A helical surface crowded with charged side chains poses an awkward problem: a binder must strip water from those groups and give them partners in return. The target here was an Hpt domain-containing protein from Eubacteriales, and the binder an antibody Fv. The structures were computed, and each mutation's effect was inferred from the modelled interface, with nothing measured.

Target sequence: MDQDVFLQQLAKAGVNTEQAIGRFMGNTALFLRFMQRLPEALRFAEIRKALGEQDDENFYMLVHTLKGTAANLAAEELAECAQAILVEYRTSGFKHMHKLDSLLRETELESERLSKVLRNLDGVAENG

Starting design: VH: EVQLVESGGVLVKPGGSLKLSCAASGFTFSNYRMSWVRQTPEKRLEWVATISGNGKRIYYTDDVKGRFTVSRDNARNNLFLQMSHLRSEDTGIYYCSRLDSDSSDDFWGRGTTLTVSS VL: DIQMTQSPTSLSVSVGETVTITCRISENVYNDLAWYQQKEGKSPQLLVYAASNLADGVPSRFSGSGSGTQYSLKINSLQSEDFGNYYCQHGEYYPYTFGGGTKVEIK

In silico complex, binder last:
């Protein structure tokens, strides 16, 4: 796969590839290696458990970590999805459980869009 | 080079409407969230609104909710702020910004001045 | 909303003096804090991002420090071009807020 085409697919999936490559000092291969691990690092199962249990401390910290992890790799749309959860939680706590669940689902969908693009890279990296 | 050029600031009567524009160049506009920040005559800085790169996430400061609408045209590299029901408290310099407290990518335009006065 | 209390509100100092500006914050912002300089007639310019990192092109006499709910900007051996207004800003979550500003002027 052409690297420029792959970077364009990442950009369409909500990654600021221009900023990311700058952060990795032009080392695109290193950036893509960290990017490969991003979906599994987001810990959605733990976030859903904390939401269901209304675990005030754990829920905030898990979503905050998700936002930070996505932002570090310039997955900006995913980071903004996590931000929406944090805004709702800081405003109302667990009072609006259906809204929090909907925002978490949107975040999961954004992560899935990114994962689909990253699966193409796995095929290339696995046996070039 | 990165450029952000605001326009549209004028004198408007209270209750009026106005649309501010910001032309962006020198970077991949659609990759960046964009913000409006205003500066009051007392020199206070106030964040107004932010819109995500794809336009799906939009946030406003409480003072402007229901009165202001931020939008972007990624095909033409433009950011907009549609304002209605303007108040004297909205008077200030409005900056178009790649507001970023977490990197050197932060960049601000020169601003456009809005005056809301009888 | 995260409240940002900046002190002092103004300083009257001479060239060569060391200046410290503080920003107290109503809750932890996890080092997502920036410092801006604004000279008369100009837009704000980033000095420090992520609490302690100098923005590109900023002289080494500037430094940022702090964590949690209290941060500081230090100007060692202040130069004549350093007079102006200084602002802290957090980017932890929306709404973003700015400190009230500190005017640094010639004694």
């Amino acid at each position: 796969m052409d690297q420029d085409v792959f970077l364009q697919q990442l950009a369409k999936a909500g990654v600021n590839t221009e900023q990311a490559i700058g952060r990795f000092m032009g080392n695109t291969a290193l950036f893509l290696r960290f990017m490969q691990r991003l979906p599994e690092a987001l810990r959605f199962a733990e976030i859903r458990k904390a939401l269901g249990e209304q675990d005030d401390e754990n829920f905030y910290m898990l979503v905050h970590t998700l936002k930070g992890t996505a932002a570090n790799l310039a997955a900006e749309e995913l980071a903004e999805c996590a931000q929406a959860i944090l805004v709702e939680y800081r405003t109302s706590g667990f009072k609006h459980m259906h809204k929090l669940d909907s925002l978490l689902r949107e975040t999961e969908l954004e992560s899935e869009r990114l994962s689909k693009v990253l699966r193409n890279l796995d095929g290339v990296a696995e046996n070039g | 080079e990165v450029q952000l050029v605001e326009s549209g600031g004028v004198l408007v009567k209270p209750g009026g409407s106005l649309k501010l524009s910001c032309a962006a160049s020198g970077f991949t506009f659609s990759n960046y969230r964009m913000s409006w920040v205003r500066q009051t005559p007392e020199k206070r800085l106030e964040w107004v609104a932010t819109i995500s790169g794809n336009g799906k996430r939009i946030y406003y400061t409480d003072d402007v909710k229901g009165r202001f609408t931020v939008s972007r045209d990624n095909a033409r590299n433009n950011l907009f702020l549609q304002m209605s029901h303007l108040r004297s408290e909205d008077t200030g310099i409005y900056y178009c910004s790649r507001l970023d407290s977490d990197s050197s990518d932060d960049f601000w335009g020169r601003g456009t001045t809005l005056t809301v006065s009888s | 909303d995260i409240q940002m209390t900046q002190s002092p509100t103004s300083l009257s100092v001479s060239v060569g003096e060391t200046v410290t500006i503080t920003c107290r914050i109503s809750e932890n912002v996890y080092n997502d804090l920036a410092w801006y300089q604004q000279k008369e007639g100009k837009s704000p310019q980033l000095l420090v991002y992520a609490a302690s990192n100098l923005a590109d092109g900023v002289p080494s006499r500037f430094s940022g420090s702090g964590s949690g709910t209290q941060y500081s900007l230090k100007i060692n051996s202040l130069q004549s071009e350093d007079f102006g207004n200084y602002y802290c800003q957090h980017g932890e979550y929306y709404p973003y807020t700015f400190g009230g500003g500190t005017k640094v002027e010639i004694k």

Binder residues carry the prefix H: (heavy) or L: (light), and target residues carry none. Numbering is sequential along each chain.

Trial 1 made H:R33→E + H:S52→D in the starting design. H:R33, in CDR-H1, formed a salt bridge with E76, while H:S52, in CDR-H2, only grazed E77 and E80. With both mutations present, the binder's hold was predicted to loosen greatly. No reliable pose emerged, but two new carboxylates facing a cluster of glutamates would probably be repelled.

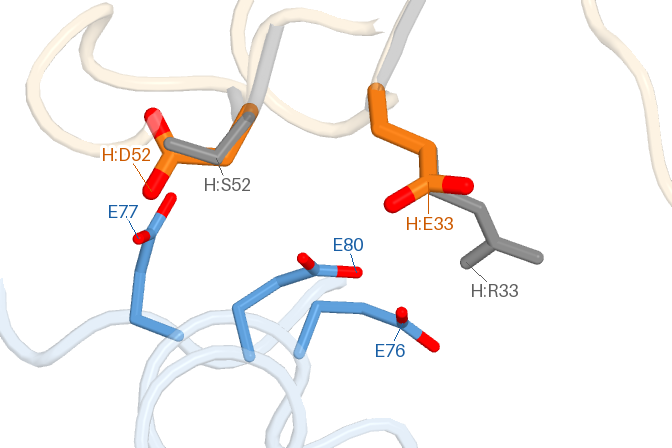
H:R33→E + H:S52→D laid onto the earlier pose near E76, E77 and E80, with old side chains gray, new ones orange and target residues blue. Throughout, dashed lines are the polar contacts of just the one model drawn; the text goes by what most predictions agree on, which may be fewer bonds.

Trial 2 combined H:N31→I + L:Y94→L. H:N31 lay against N16, in a target loop, and hydrogen-bonded to it through backbone and side chain. L:Y94, in CDR-L3, hydrogen-bonded to E80 and rested on Q83. For predicted binding, the pair was severely detrimental, and the complex became uncertain. Neither aliphatic side chain can hydrogen-bond, though either mutation could have been responsible.

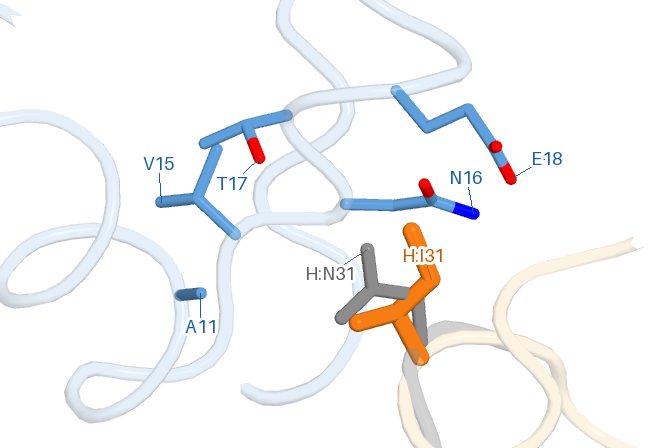
H:N31→I laid onto the earlier pose near N16, T17 and E18.

Trial 3 was H:R57→G. This CDR-H2 arginine lay across E80 and formed a salt bridge with E106. Under this mutation, the modelled interface became much weaker, with no dependable placement of the binder. Glycine offers neither charge nor packing surface, and may also have slackened the loop.

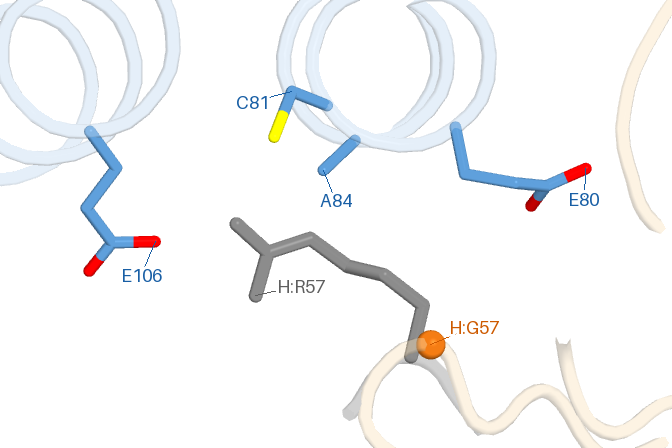
H:R57→G laid onto the earlier pose near E80, A84 and E106.

Trial 4 made H:N31→V + H:N54→Q. The first asparagine engaged N16; the second, in CDR-H2, nestled against E77 with backbone and side-chain hydrogen bonds. The pair was expected to weaken binding sharply, and the pose was unresolved. Valine, like isoleucine, is branched and nonpolar, while glutamine may carry its amide too far for E77. Their effects could not be separated.

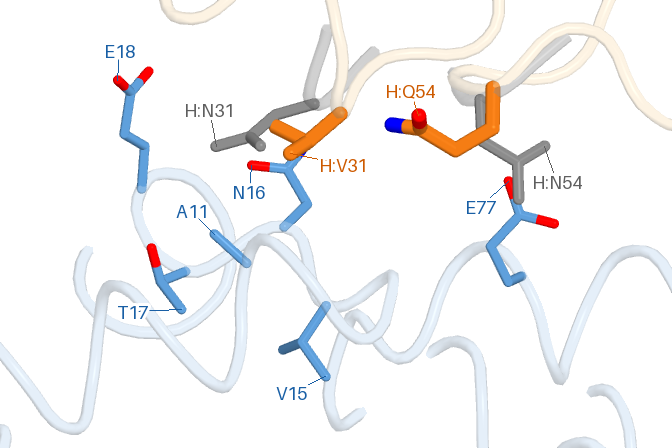
H:N31→V + H:N54→Q with N16, E18 and E77.

Trial 5 was L:E27→Q, altering the CDR-L1 glutamate that formed a salt bridge with R90. With glutamine there, the predicted hold loosened drastically, leaving no trustworthy pose. The two side chains are nearly the same shape, so the negative charge was probably what mattered.

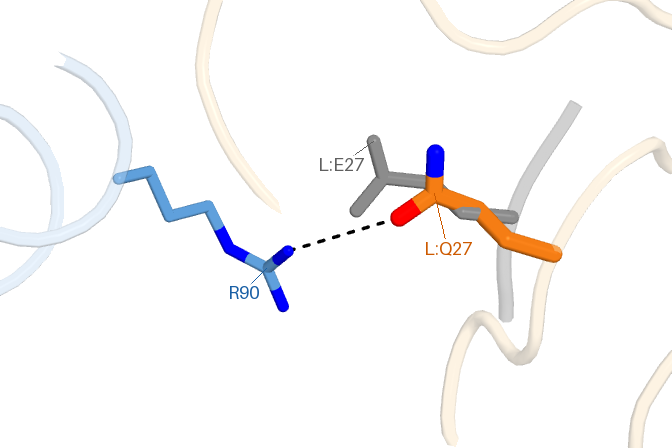
L:E27→Q with R90.

Trial 6 paired H:N54→Y + H:S103→Y. H:N54 hydrogen-bonded to E77, and H:S103, in CDR-H3, brushed Q19. The combination was computed to be highly detrimental to binding. There was no settled complex to inspect, but either ring could have crowded a space occupied by a small polar residue.

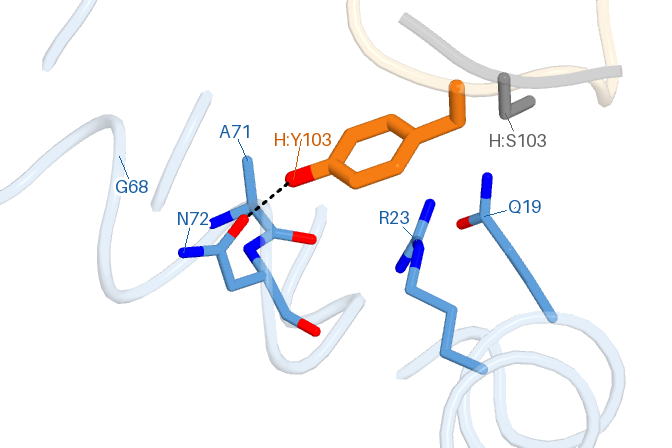
H:S103→Y with Q19, R23 and N72.

Trial 7 made H:S52→G + H:N54→Y, replacing both CDR-H2 residues beside E77, the serine in glancing contact and the asparagine hydrogen-bonded. The modelled interface became far weaker, and the binder's position was again uncertain. Every replacement of H:N54 had fared badly, which suggested that its short amide suited E77, although it was never mutated alone.

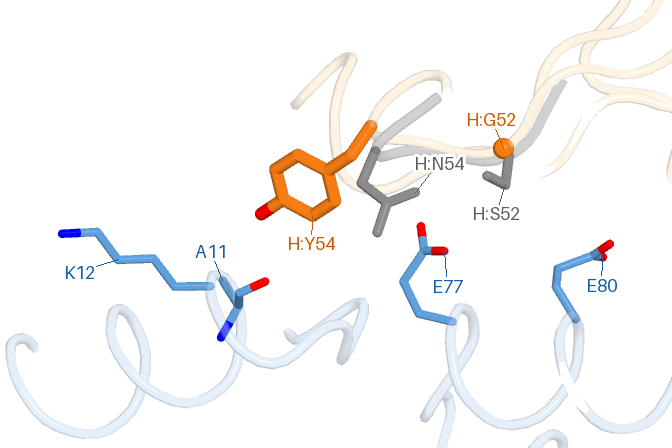
H:S52→G + H:N54→Y laid onto the earlier pose near E77 and E80.

Trial 8 was L:Y93→F, in CDR-L3, where the tyrosine leaned on R90 and hydrogen-bonded to it. This mutation was expected to improve binding, and the variant became the best design so far. The phenylalanine kept R90 and also reached Y60, so the site seemed to value the ring more than the hydroxyl. Elsewhere, H:Y59 met V87 and H:R57 shifted from E80 to A84, while backbone hydrogen bonds from H:N54 to E77 and L:E92 to K67 dropped out.

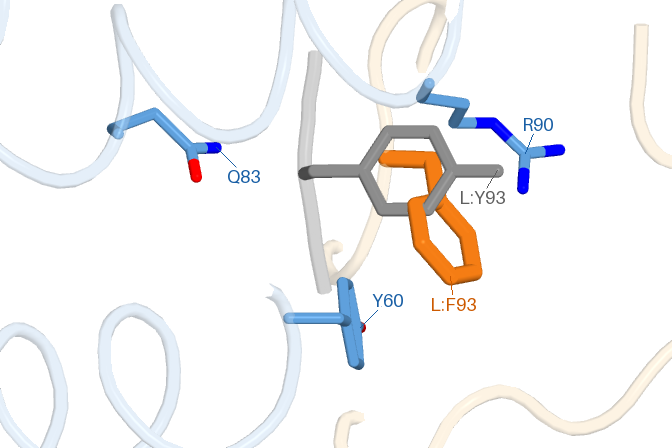
L:Y93→F with Y60, Q83 and R90.

Trial 9 added H:K56→R + H:Y59→F to that design, both in CDR-H2. The lysine had no consistent partner, and the tyrosine rested on V87. With both present, the hold was predicted to tighten greatly, giving a new best design so far. H:R56 formed a salt bridge with E110, despite the like charge of R113 nearby, and H:F59 spread over E80, Q83, A84 and V87. H:S52, H:G53 and H:N54 gained hydrogen bonds to E77, while L:Y30 left Y60. The longer cation and the less polar ring plausibly seated the whole loop better, though neither mutation was tried separately.

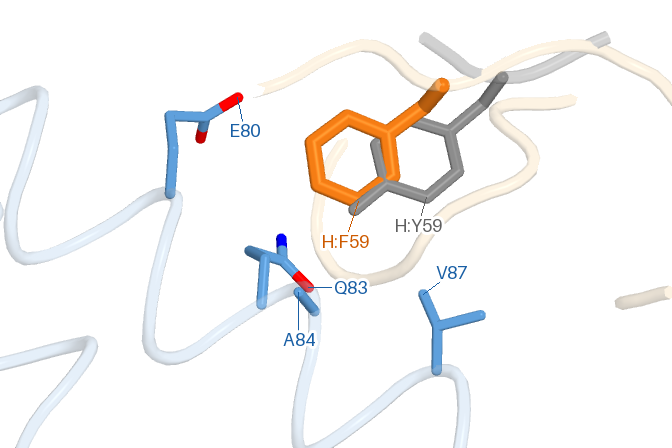
H:Y59→F with E80, Q83, A84 and V87.

Trial 10 made H:R33→E + L:Y94→G in the new design. H:R33 still paired with E76, and L:Y94 hydrogen-bonded to E80 while lying against E80, Q83 and V87. For predicted binding, this was very detrimental, and no credible pose remained. Charge reversal beside E76 and loss of the ring were both likely liabilities.

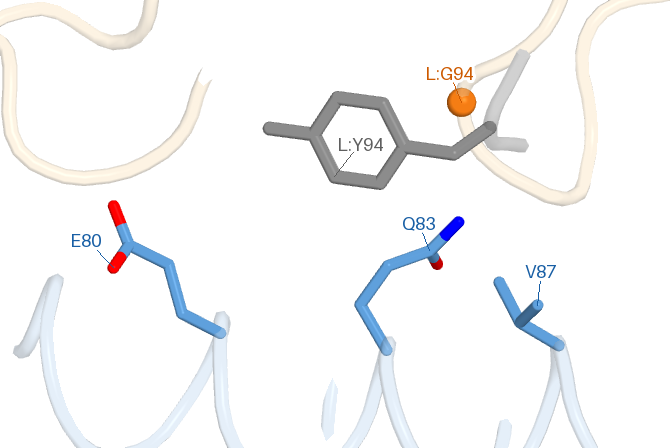
L:Y94→G with E80, Q83 and V87.

Trial 11 combined H:S52→H + H:F59→Y. The serine now hydrogen-bonded to E77 and touched E80, and the phenylalanine covered the patch around A84 and V87. The modelled interface became much weaker. H:H52 pressed against E76 and E80, while H:Y59 hydrogen-bonded to E80 and lay against that residue alone. H:N31 gained bonds to T17 and E18, but H:G53 and H:N54 lost their backbone bonds to E77. The bulkier histidine may have displaced the loop, or the hydroxyl may have drawn the ring off its patch.

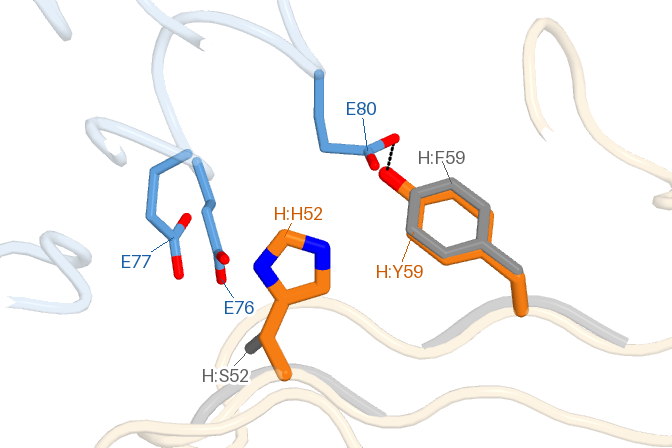
H:S52→H + H:F59→Y near E76, E77 and E80, with the old binder laid onto the new pose.

Trial 12 made H:N31→S + H:D100→S. H:N31 lay against N16, by now hydrogen-bonding only through backbone, and H:D100, in CDR-H3, hydrogen-bonded to Q19. The pair was expected to improve binding, and was carried forward as the best design so far. H:S31 preserved the N16 contacts, H:S100 had no lasting partner, and H:T28 lost a backbone bond to E18. These contacts did not explain the gain, although serine evidently sufficed against N16.

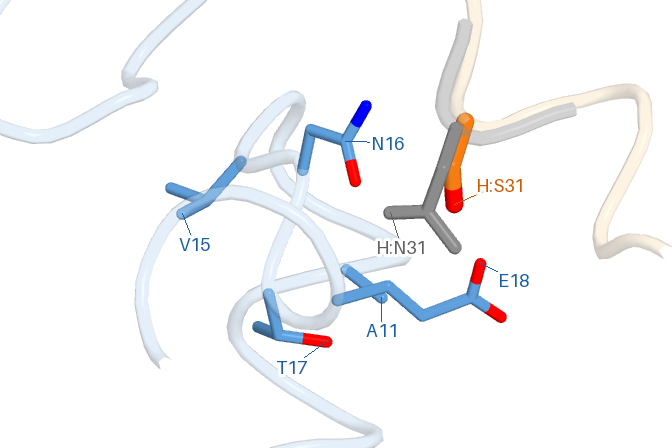
H:N31→S with N16, T17 and E18.

Trial 13 was L:F93→W in that design, where the phenylalanine sat among Y60, H64, L86 and R90. With tryptophan present, the predicted hold loosened. The indole retained only R90, probably because it was too large for the space. Together with the earlier tyrosine, this pointed to a site suited to a plain phenyl ring.

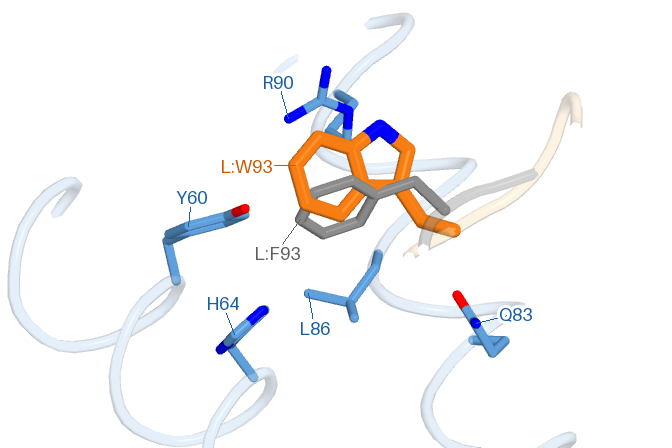
L:F93→W with Y60, H64, L86 and R90.

Trial 14 made H:Y32→D + H:R33→Y in CDR-H1. H:Y32 rested on N16 and hydrogen-bonded to E18, and H:R33 paired with E76. The combination was computed to be strongly detrimental to binding, and the binder could not be placed reliably. It put an acid near E18 and removed the countercharge to E76, either of which might have been costly.

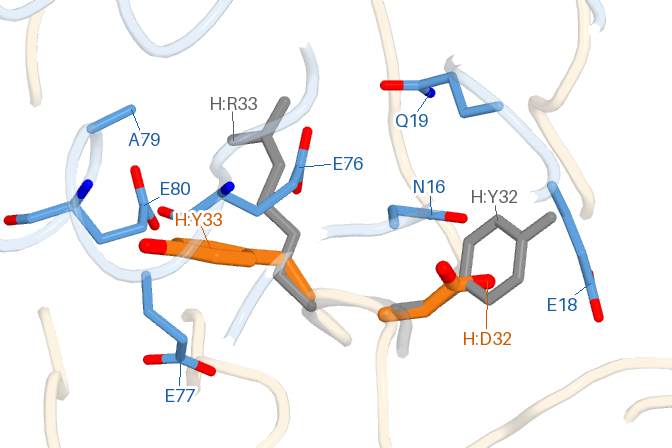
H:Y32→D + H:R33→Y laid onto the earlier pose near N16, E18 and E76.

Trial 15 paired H:T28→H + H:Y32→H. Both CDR-H1 residues hydrogen-bonded to E18, and the tyrosine also touched N16. The modelled interface became neither appreciably stronger nor weaker, so the mutations were not kept. H:H28 made a backbone bond to E18, and H:H32 hydrogen-bonded to N16 while lying against N16 and E18. H:R33 exchanged its salt bridge for a backbone bond and packing at E76, and H:S103 lost its bond to Q19. The gains and losses apparently balanced.

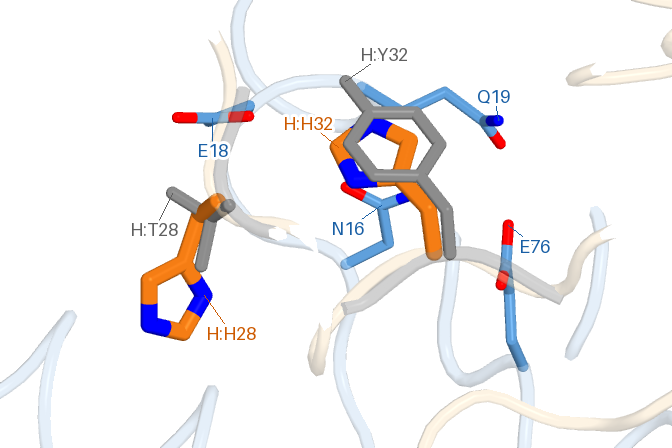
H:T28→H + H:Y32→H with N16, E18, Q19 and E76.

Trial 16 was H:F59→V, replacing the ring that covered E80, Q83, A84 and V87. This was expected to weaken binding greatly. Valine made no sustained contact, H:R57 came off A84, and H:Y32 lost its bond to E18. Being nonpolar was seemingly not enough; the position also needed the ring's reach and breadth.

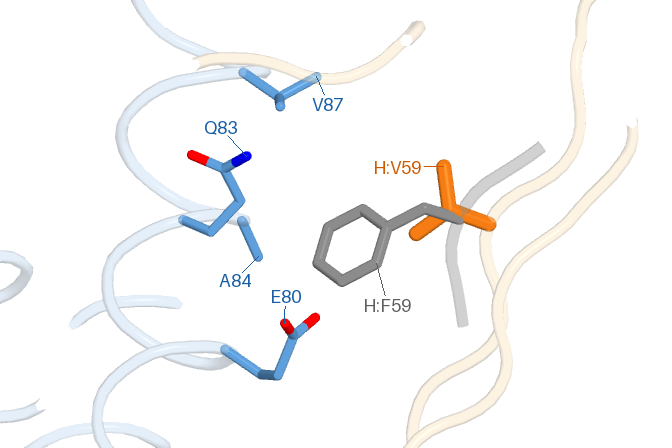
H:F59→V with E80, Q83, A84 and V87.

The best design overall came from trial 12 and carried H:N31→S + H:K56→R + H:Y59→F + H:D100→S + L:Y93→F. Its interface was modelled with confidence, and its predicted binding was far better than that of the starting design.

Final design: VH: EVQLVESGGVLVKPGGSLKLSCAASGFTFSSYRMSWVRQTPEKRLEWVATISGNGRRIFYTDDVKGRFTVSRDNARNNLFLQMSHLRSEDTGIYYCSRLSSDSSDDFWGRGTTLTVSS VL: DIQMTQSPTSLSVSVGETVTITCRISENVYNDLAWYQQKEGKSPQLLVYAASNLADGVPSRFSGSGSGTQYSLKINSLQSEDFGNYYCQHGEFYPYTFGGGTKVEIK

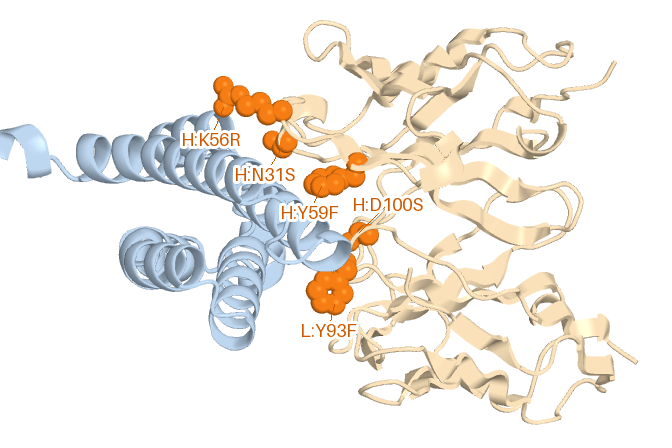
The whole final complex, with the target pale blue, the binder pale orange and side chains that differ from the start as orange spheres.

The predictions favored complementary charges: arginine at H:57 for E106 and glutamate at L:27 for R90, each supported by a single mutation, and arginines at H:33 for E76 and H:56 for E110, supported only by paired changes. They favored phenylalanine at H:59, over A84 and V87, and at L:93, among Y60, H64, L86 and R90. With less certainty, they favored tyrosine at L:94 against E80 and Q83, and small polar residues at H:52 and H:54 beside E77 and at H:31 beside N16. H:28 and H:32 tolerated histidines together.

The changes to avoid, by the same predictions, were removing those charges, bringing acids toward the target's glutamates, putting branched nonpolar residues at H:31, adding bulk beside E77, and straying from phenylalanine at H:59 or L:93.